# An antibody Fv against an archaeal biotin-binding subunit

The starting design is an antibody Fv modelled against the biotin-binding subunit of carboxyl transferase from Fervidicoccus fontis, with both variable domains closing around one target loop. The structures and outcomes described here are predictions, unsupported by any laboratory measurement of affinity.

Target sequence: MVVVTSKVPGKIVDILVKDGDEVKKNQVLLKIESMKMIIETRSPKDGKVEKIFVSKGDFVQKDKPLLEIS

Starting design: VH: EVKLEESGGGLVQPGGSMKLSCAASGFTVYNHMSDWVRQSPEKGLEWVAEIDDIRKKPATNYAESVKGRFTISRDDSRSVVYLQMNNLKPEDTGIYYCTGKGQGYWGQGTTLTVSS VL: DIVLTQSPASLAVSLGQRATISCRASESLDLDDNLRMNWFQQKAGQPPKFLIYAADNNYSGVPARFSGSGSGTDFSLIIHPVEEDDTAVYFCQQRSEENATFGGGTKLEIK

Modelled complex:
């Protein structure tokens, strides 16, 4: 079980997975707009999305939990 | 597969006008920040203008050196970003790059020369 | 406008060694845990390429031998080990809500 956190403060602009999805290492999970860039948040491992803690449009701080991968 | 292509550069006299275009291919719509950045031997890299497409009314910002003279705009249906440049000065000479996805993607540049 | 001062203007580094490029900002770039410093690489005849964002995060596809550090007004780009392909000019950039500025560039050569 790995909790994926944000590396930067910003706004969630896209979520590309849903609860229960199978994901691969380095697969893009969601996108955050920060500092006028689109930052891709990628899976650290192969696994399954257990829970997504954020919604499109949310503002997140650095280190905010985004989702869990099992 | 993402490609940005600038066009519209050339030779123009001081006080003249020029419009640059930046066409995007390899993605269907800009939905992120686009910029114009210019480069010359004398000044190096210089940010010029930005436009975002996240809002219905896009926010724009300009470098102080071009404010009031340059206008950035976009046509999302054609995937093109424009830079209208008026009252051009010799110090505006340089290679103009367009960028997409918050400067993650850069075109090859188009050259503007402002000289008598 | 925030002025960025890079040093050195140029350096020559032996293959496999460490290159360190400094960028000093005229005012602090710390804002709400957000370090507004980016780094770009430009090889001869090419447009700049994004290298580092938010002071110390590698852009997608950038090798781990590139790293960034710093806070406040003092930032560094570190290349270790230096490879032949790293011959380029390196630029720091700050980007705020309303503008962006670049450093003057640092030319890296492999000796």

Binder residues are marked VH or VL and numbered sequentially along each chain; unmarked residues belong to the target. Target Lys36 forms a salt bridge with VH Glu50 and hydrogen bonds with the backbone of VL Ser96 and VL Glu97, while lying against VH Met33 and VL Arg95. Beside it is a hydrophobic patch, where VL Asn34 meets Pro9 and Met35, VL Ala54 meets Met35, VL Phe50 meets Met37, and VL Tyr53 spans Val8, Met37 and Ile39.

Each variant is made from, and compared with, the best design so far, called the parent sequence.

## The Lys36 pocket and the adjoining strand

The first variant is VL p.Arg95Phe/p.Asn99Pro, in CDR-L3. The arginine rests against Lys36 despite their shared positive charge, and the asparagine has no consistent target contact. The pair is predicted to impair binding. The variant cannot be placed reliably on the target, so its contacts offer no explanation, and this comparison cannot separate the edits.

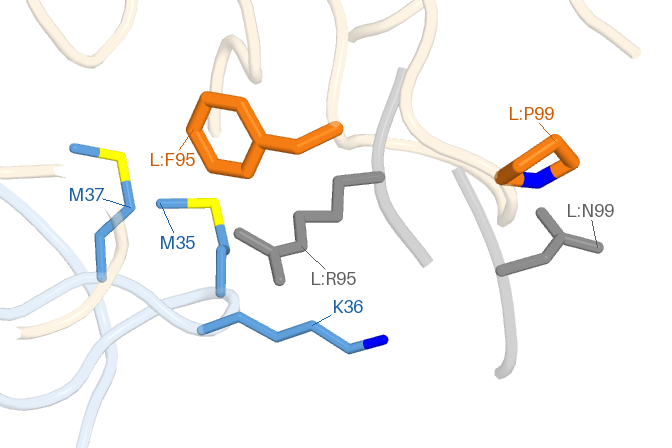
VL p.Arg95Phe/p.Asn99Pro near Met35, Lys36 and Met37, with old side chains in gray, new ones in orange and target residues in blue. Only one of the repeated predictions is pictured each time, with dashes for its possible hydrogen bonds; the description keeps to bonds found in a majority of the models.

VL p.Tyr53Asp replaces the framework tyrosine that covers Val8, Met37 and Ile39. The result is a poorer predicted binder, again without a dependable pose. A short, charged side chain is probably a bad substitute for an aromatic ring on this nonpolar surface.

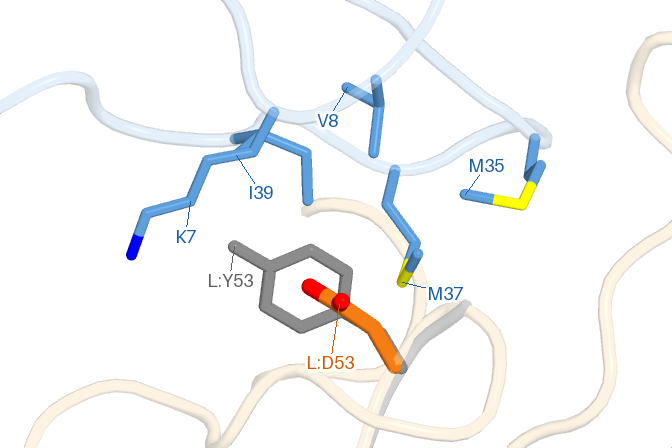
VL p.Tyr53Asp, superimposed on the earlier design's pose, with Lys7, Val8, Met35, Met37 and Ile39.

In CDR-H3, VH p.Lys101Asn changes a lysine that only grazes Ile38. The edit is predicted to be beneficial and enters the parent sequence. The asparagine lies against Ile38 and hydrogen-bonds to its backbone, suggesting that a short amide has the right reach for the main chain of this strand.

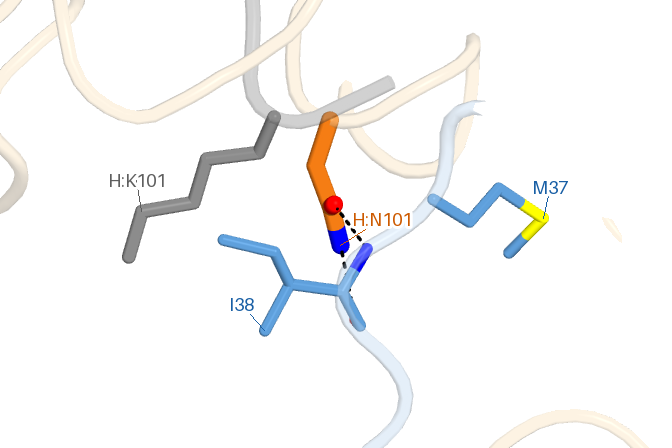
VH p.Lys101Asn beside Met37 and Ile38.

VH p.Lys56Glu/p.Gly102Thr alters a CDR-H2 lysine that forms a salt bridge with Glu33 and a CDR-H3 glycine in marginal contact with Lys36 and Met37. Together the edits are expected to reduce affinity, and no convincing pose emerges. The glutamate may repel Glu33, the threonine may crowd the target loop, or both may contribute.

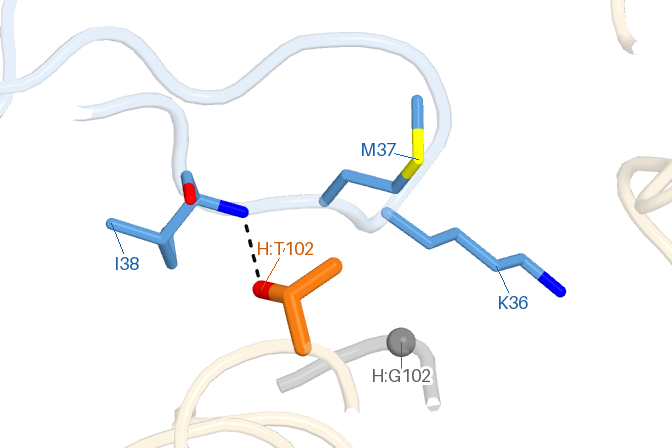
The VH p.Gly102Thr edit of this pair, with Lys36, Met37 and Ile38.

VH p.Asn101Val exchanges the asparagine bonded to the Ile38 backbone for a nonpolar residue of similar size. This is predicted to be deleterious. Valine still touches Ile38 but loses the hydrogen bond, and a contact between VL Asn57 and Lys7 also disappears. The advantage of asparagine therefore seems to lie in its polar group.

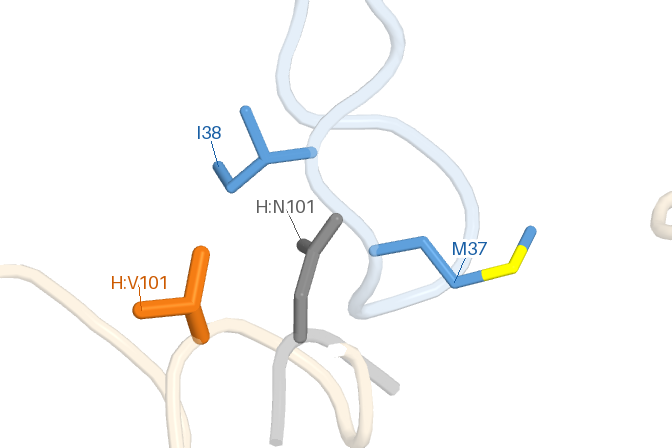
VH p.Asn101Val beside Met37 and Ile38.

## The Pro9–Met35 surface and the surrounding loops

VL p.Asn34Phe edits the CDR-L1 residue that sits on Pro9 and Met35. The variant is a better predicted binder and becomes the parent sequence. Phenylalanine has the same partners, but a hydrophobic side chain probably suits them better than an amide, which gives up water without gaining hydrogen bonds from these side chains.

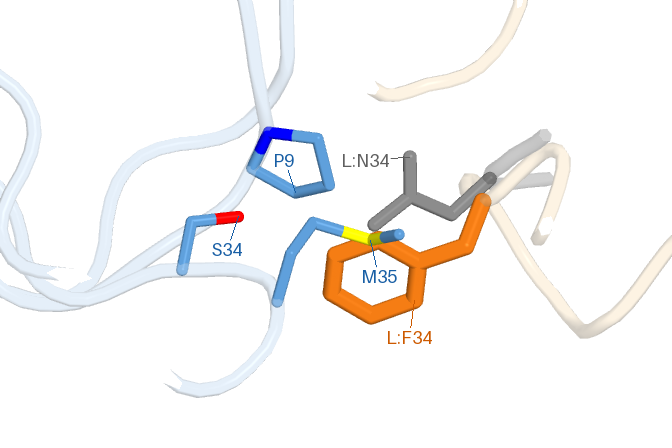
VL p.Asn34Phe with Pro9, Ser34 and Met35.

VL p.Asn99Pro now appears alone, at a position with no lasting target contact. It is predicted to impair binding. The proline makes no steady contact either, and although VL Phe34 gains Val8, Lys36 loses its packing against VL Arg95 and its hydrogen bonds to the backbone of VL Ser96 and VL Glu97. Proline restricts the main chain and plausibly reshapes CDR-L3. It may also have contributed to the earlier paired result, leaving the effect of VL p.Arg95Phe unknown.

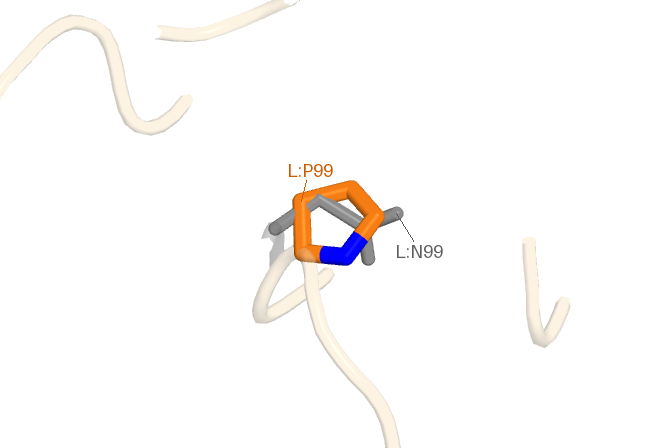
VL p.Asn99Pro, with no target residue near enough to draw.

VH p.Asn31Glu introduces a negative charge in CDR-H1, where the asparagine has no regular target partner. The edit is predicted to be neutral and is not retained. The glutamate likewise finds no partner, which may explain the result, although a main-chain hydrogen bond between VH Gly102 and Lys36, present in the parent model, is lost.

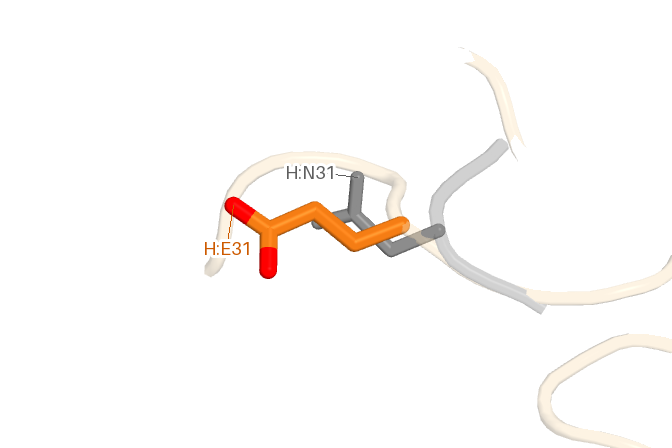
VH p.Asn31Glu, with no target residue within drawing range.

VL p.Phe34Met replaces the ring on Pro9 and Met35 with a flexible thioether chain. This edit is expected to enhance affinity and is carried forward. Methionine touches the same residues, so the contacts alone do not explain the gain; it may conform more easily to the surface in this parent sequence.

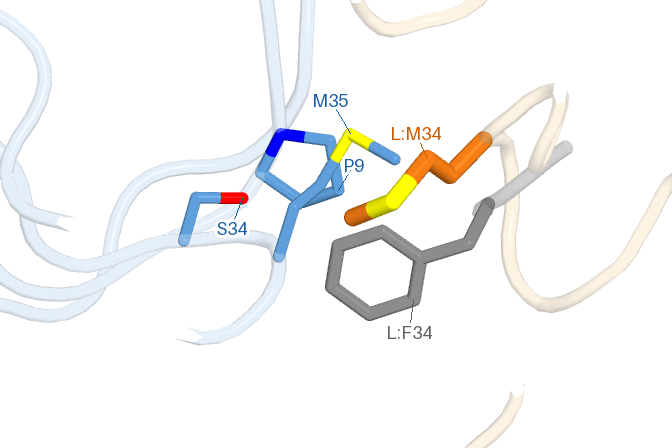
VL p.Phe34Met with Pro9, Ser34 and Met35.

VH p.Gly102Asn adds a side chain to the glycine whose backbone bonds to that of Lys36. The variant is a far poorer predicted binder. The asparagine hydrogen-bonds to the Met35 backbone and contacts Lys36 and Met37, while VL Tyr53 and VL Ala54 gain contact with Met35. However, Lys36 loses its packing with VL Arg95 and its bond to VL Ser96. The added bulk probably unsettles Lys36 in its pocket, at a cost the new contacts cannot repay.

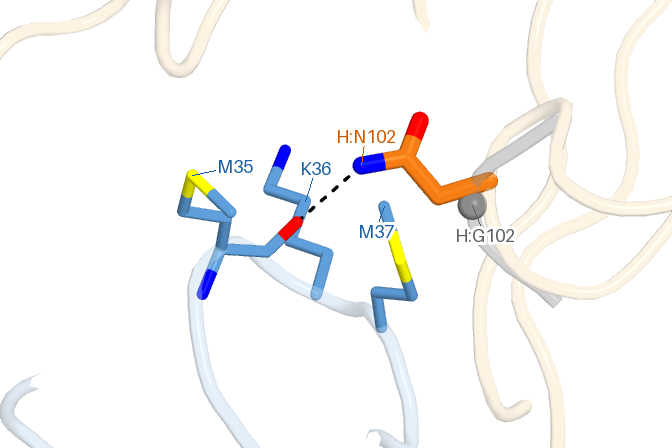
VH p.Gly102Asn beside Met35, Lys36 and Met37.

## The rim of the interface

VH p.Tyr30Val shortens a CDR-H1 residue that leans on Ile38. Predicted binding is essentially unchanged, and the parent sequence stands. Valine has no stable target contact, and a hydrogen bond from VL Ser60 to Arg42 also goes, suggesting that these peripheral interactions contribute little.

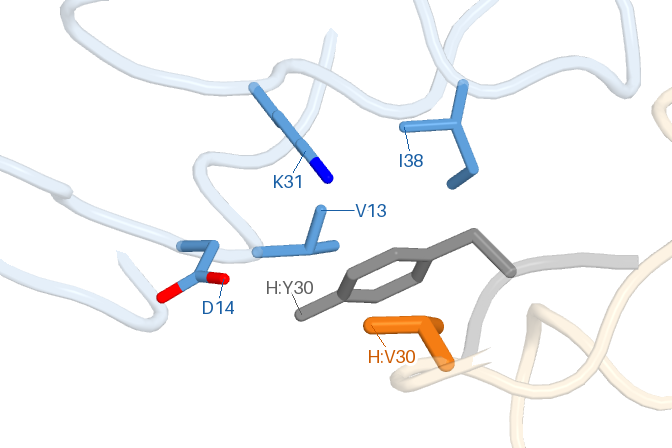
VH p.Tyr30Val with Val13, Asp14, Lys31 and Ile38.

In CDR-L1, VL p.Asp33Thr removes an aspartate lying against Lys62. The change is predicted to be deleterious. Threonine instead hydrogen-bonds to Gln61, and VL Arg36 gains contact with Met35. One possible reason is that a negative charge near Lys62 is worth more than these replacements.

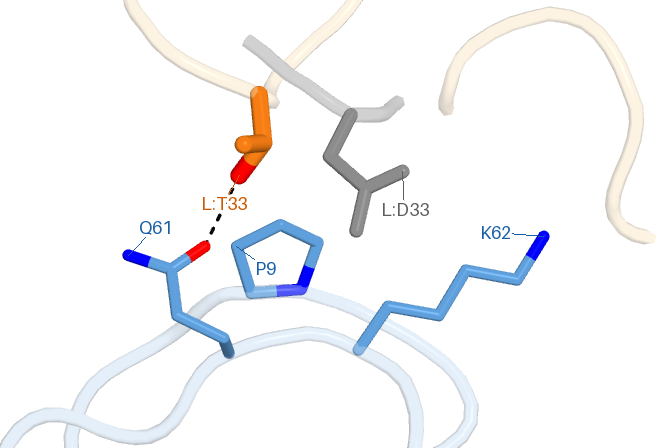
VL p.Asp33Thr near Pro9, Gln61 and Lys62.

VH p.Gly104Met/VL p.Asn57Val edits both chains: the CDR-H3 glycine has no persistent target contact, and the CDR-L2 asparagine touches Lys7. The combination is predicted to improve binding, and both edits join the parent sequence. The methionine reaches Met37 and the valine keeps the Lys7 contact, while the VH Gly102–Lys36 and VL Ser60–Arg42 hydrogen bonds are lost. Added nonpolar burial at Met37 or along the aliphatic part of Lys7 could be responsible, but neither edit is tested alone.

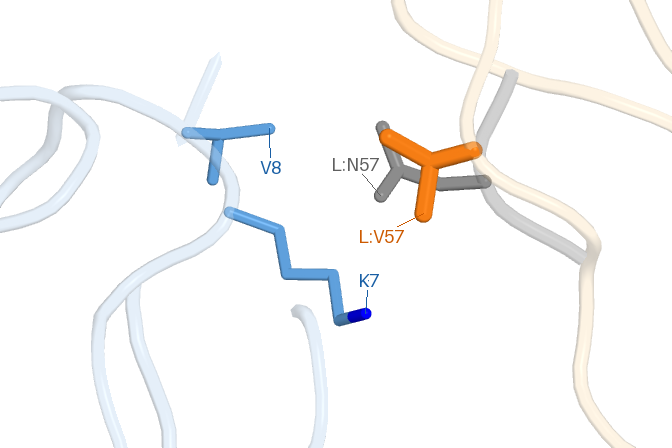
The VL p.Asn57Val edit of this pair, with Lys7 and Val8.

## Around Met35 and Lys36

VL p.Met34Phe returns phenylalanine to the site where methionine meets Pro9 and Met35. In this background the edit is predicted to be neutral, so methionine stays. The ring keeps both partners and adds Phe59, and VL Ala54 gains Met35. The contacts do not explain why the earlier preference for methionine disappears; hydrophobic character seems the more dependable lesson at this position.

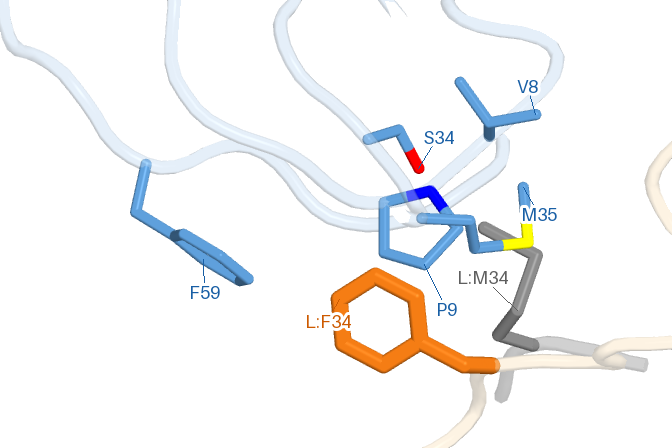
VL p.Met34Phe with Val8, Pro9, Ser34, Met35 and Phe59.

VH p.Gly102Gln places a long amide where glycine now only brushes Lys36 and Met37. It is expected to reduce affinity. Like asparagine, glutamine bonds to the Met35 backbone and contacts Lys36 and Met37. The VL Ser60–Arg42 bond returns, but VL Arg95 parts from Lys36 and the VH Lys56–Glu33 salt bridge is lost. A side chain here again appears to shift the seating of the target loop, with no net benefit from separating the like charges.

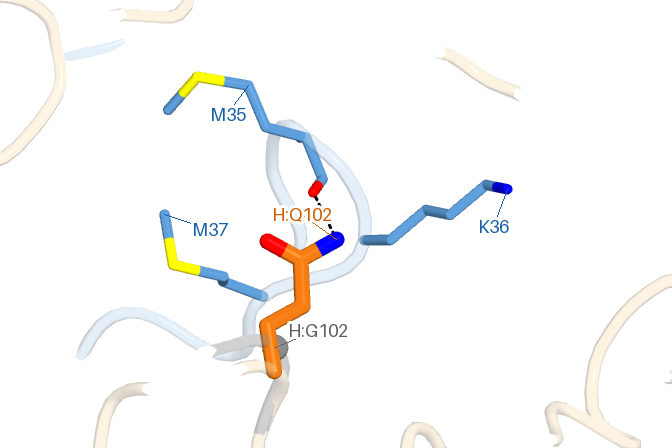
VH p.Gly102Gln beside Met35, Lys36 and Met37.

VL p.Ser96Val changes a CDR-L3 residue that engages Lys36 through its backbone. The edit is predicted to impair binding. Valine has no steady target contact, the neighbouring VL Glu97 also loses its bond to Lys36, and VL Tyr53 trades Met37 for Met35. A β-branched side chain may alter the loop conformation that presents these backbone groups.

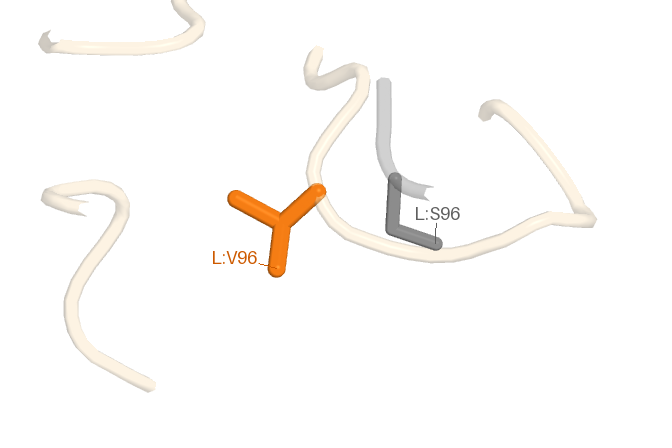
VL p.Ser96Val, with no target residue close enough to show.

## The interface as a whole

The best design carries VH p.Lys101Asn/p.Gly104Met and VL p.Asn34Met/p.Asn57Val. It is a far better predicted binder than the starting design, and its interface is modelled with confidence.

Final design: VH: EVKLEESGGGLVQPGGSMKLSCAASGFTVYNHMSDWVRQSPEKGLEWVAEIDDIRKKPATNYAESVKGRFTISRDDSRSVVYLQMNNLKPEDTGIYYCTGNGQMYWGQGTTLTVSS VL: DIVLTQSPASLAVSLGQRATISCRASESLDLDDMLRMNWFQQKAGQPPKFLIYAADVNYSGVPARFSGSGSGTDFSLIIHPVEEDDTAVYFCQQRSEENATFGGGTKLEIK

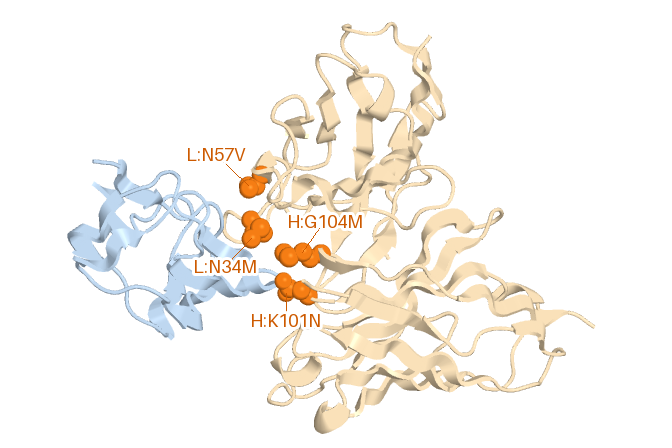
The final complex, with the target in pale blue, the binder in pale orange and side chains that differ from the start as orange spheres.

The predictions favor a binder that keeps Lys36 enclosed, with a carboxylate at VH 50, packing from VH Met33 and VL Arg95, and backbone hydrogen bonds from VL 96 and VL 97. Around this pocket they favor a short amide at VH 101 for the Ile38 backbone, tyrosine at VL 53 over Val8, Met37 and Ile39, and methionine or phenylalanine at VL 34 against Pro9 and Met35. Nonpolar residues at VH 104 and VL 57 are supported as a pair. Aspartate at VL 33 is preferred to threonine near Lys62, and lysine at VH 56 complements Glu33, although its contribution is not isolated.

The predictions disfavor an acidic residue at VL 53, added bulk at VH Gly102, and changes likely to reshape CDR-L3, such as valine at VL 96 or proline at VL 99. In these variants, new contacts elsewhere do not make up for disturbing the hold of CDR-L3 on Lys36.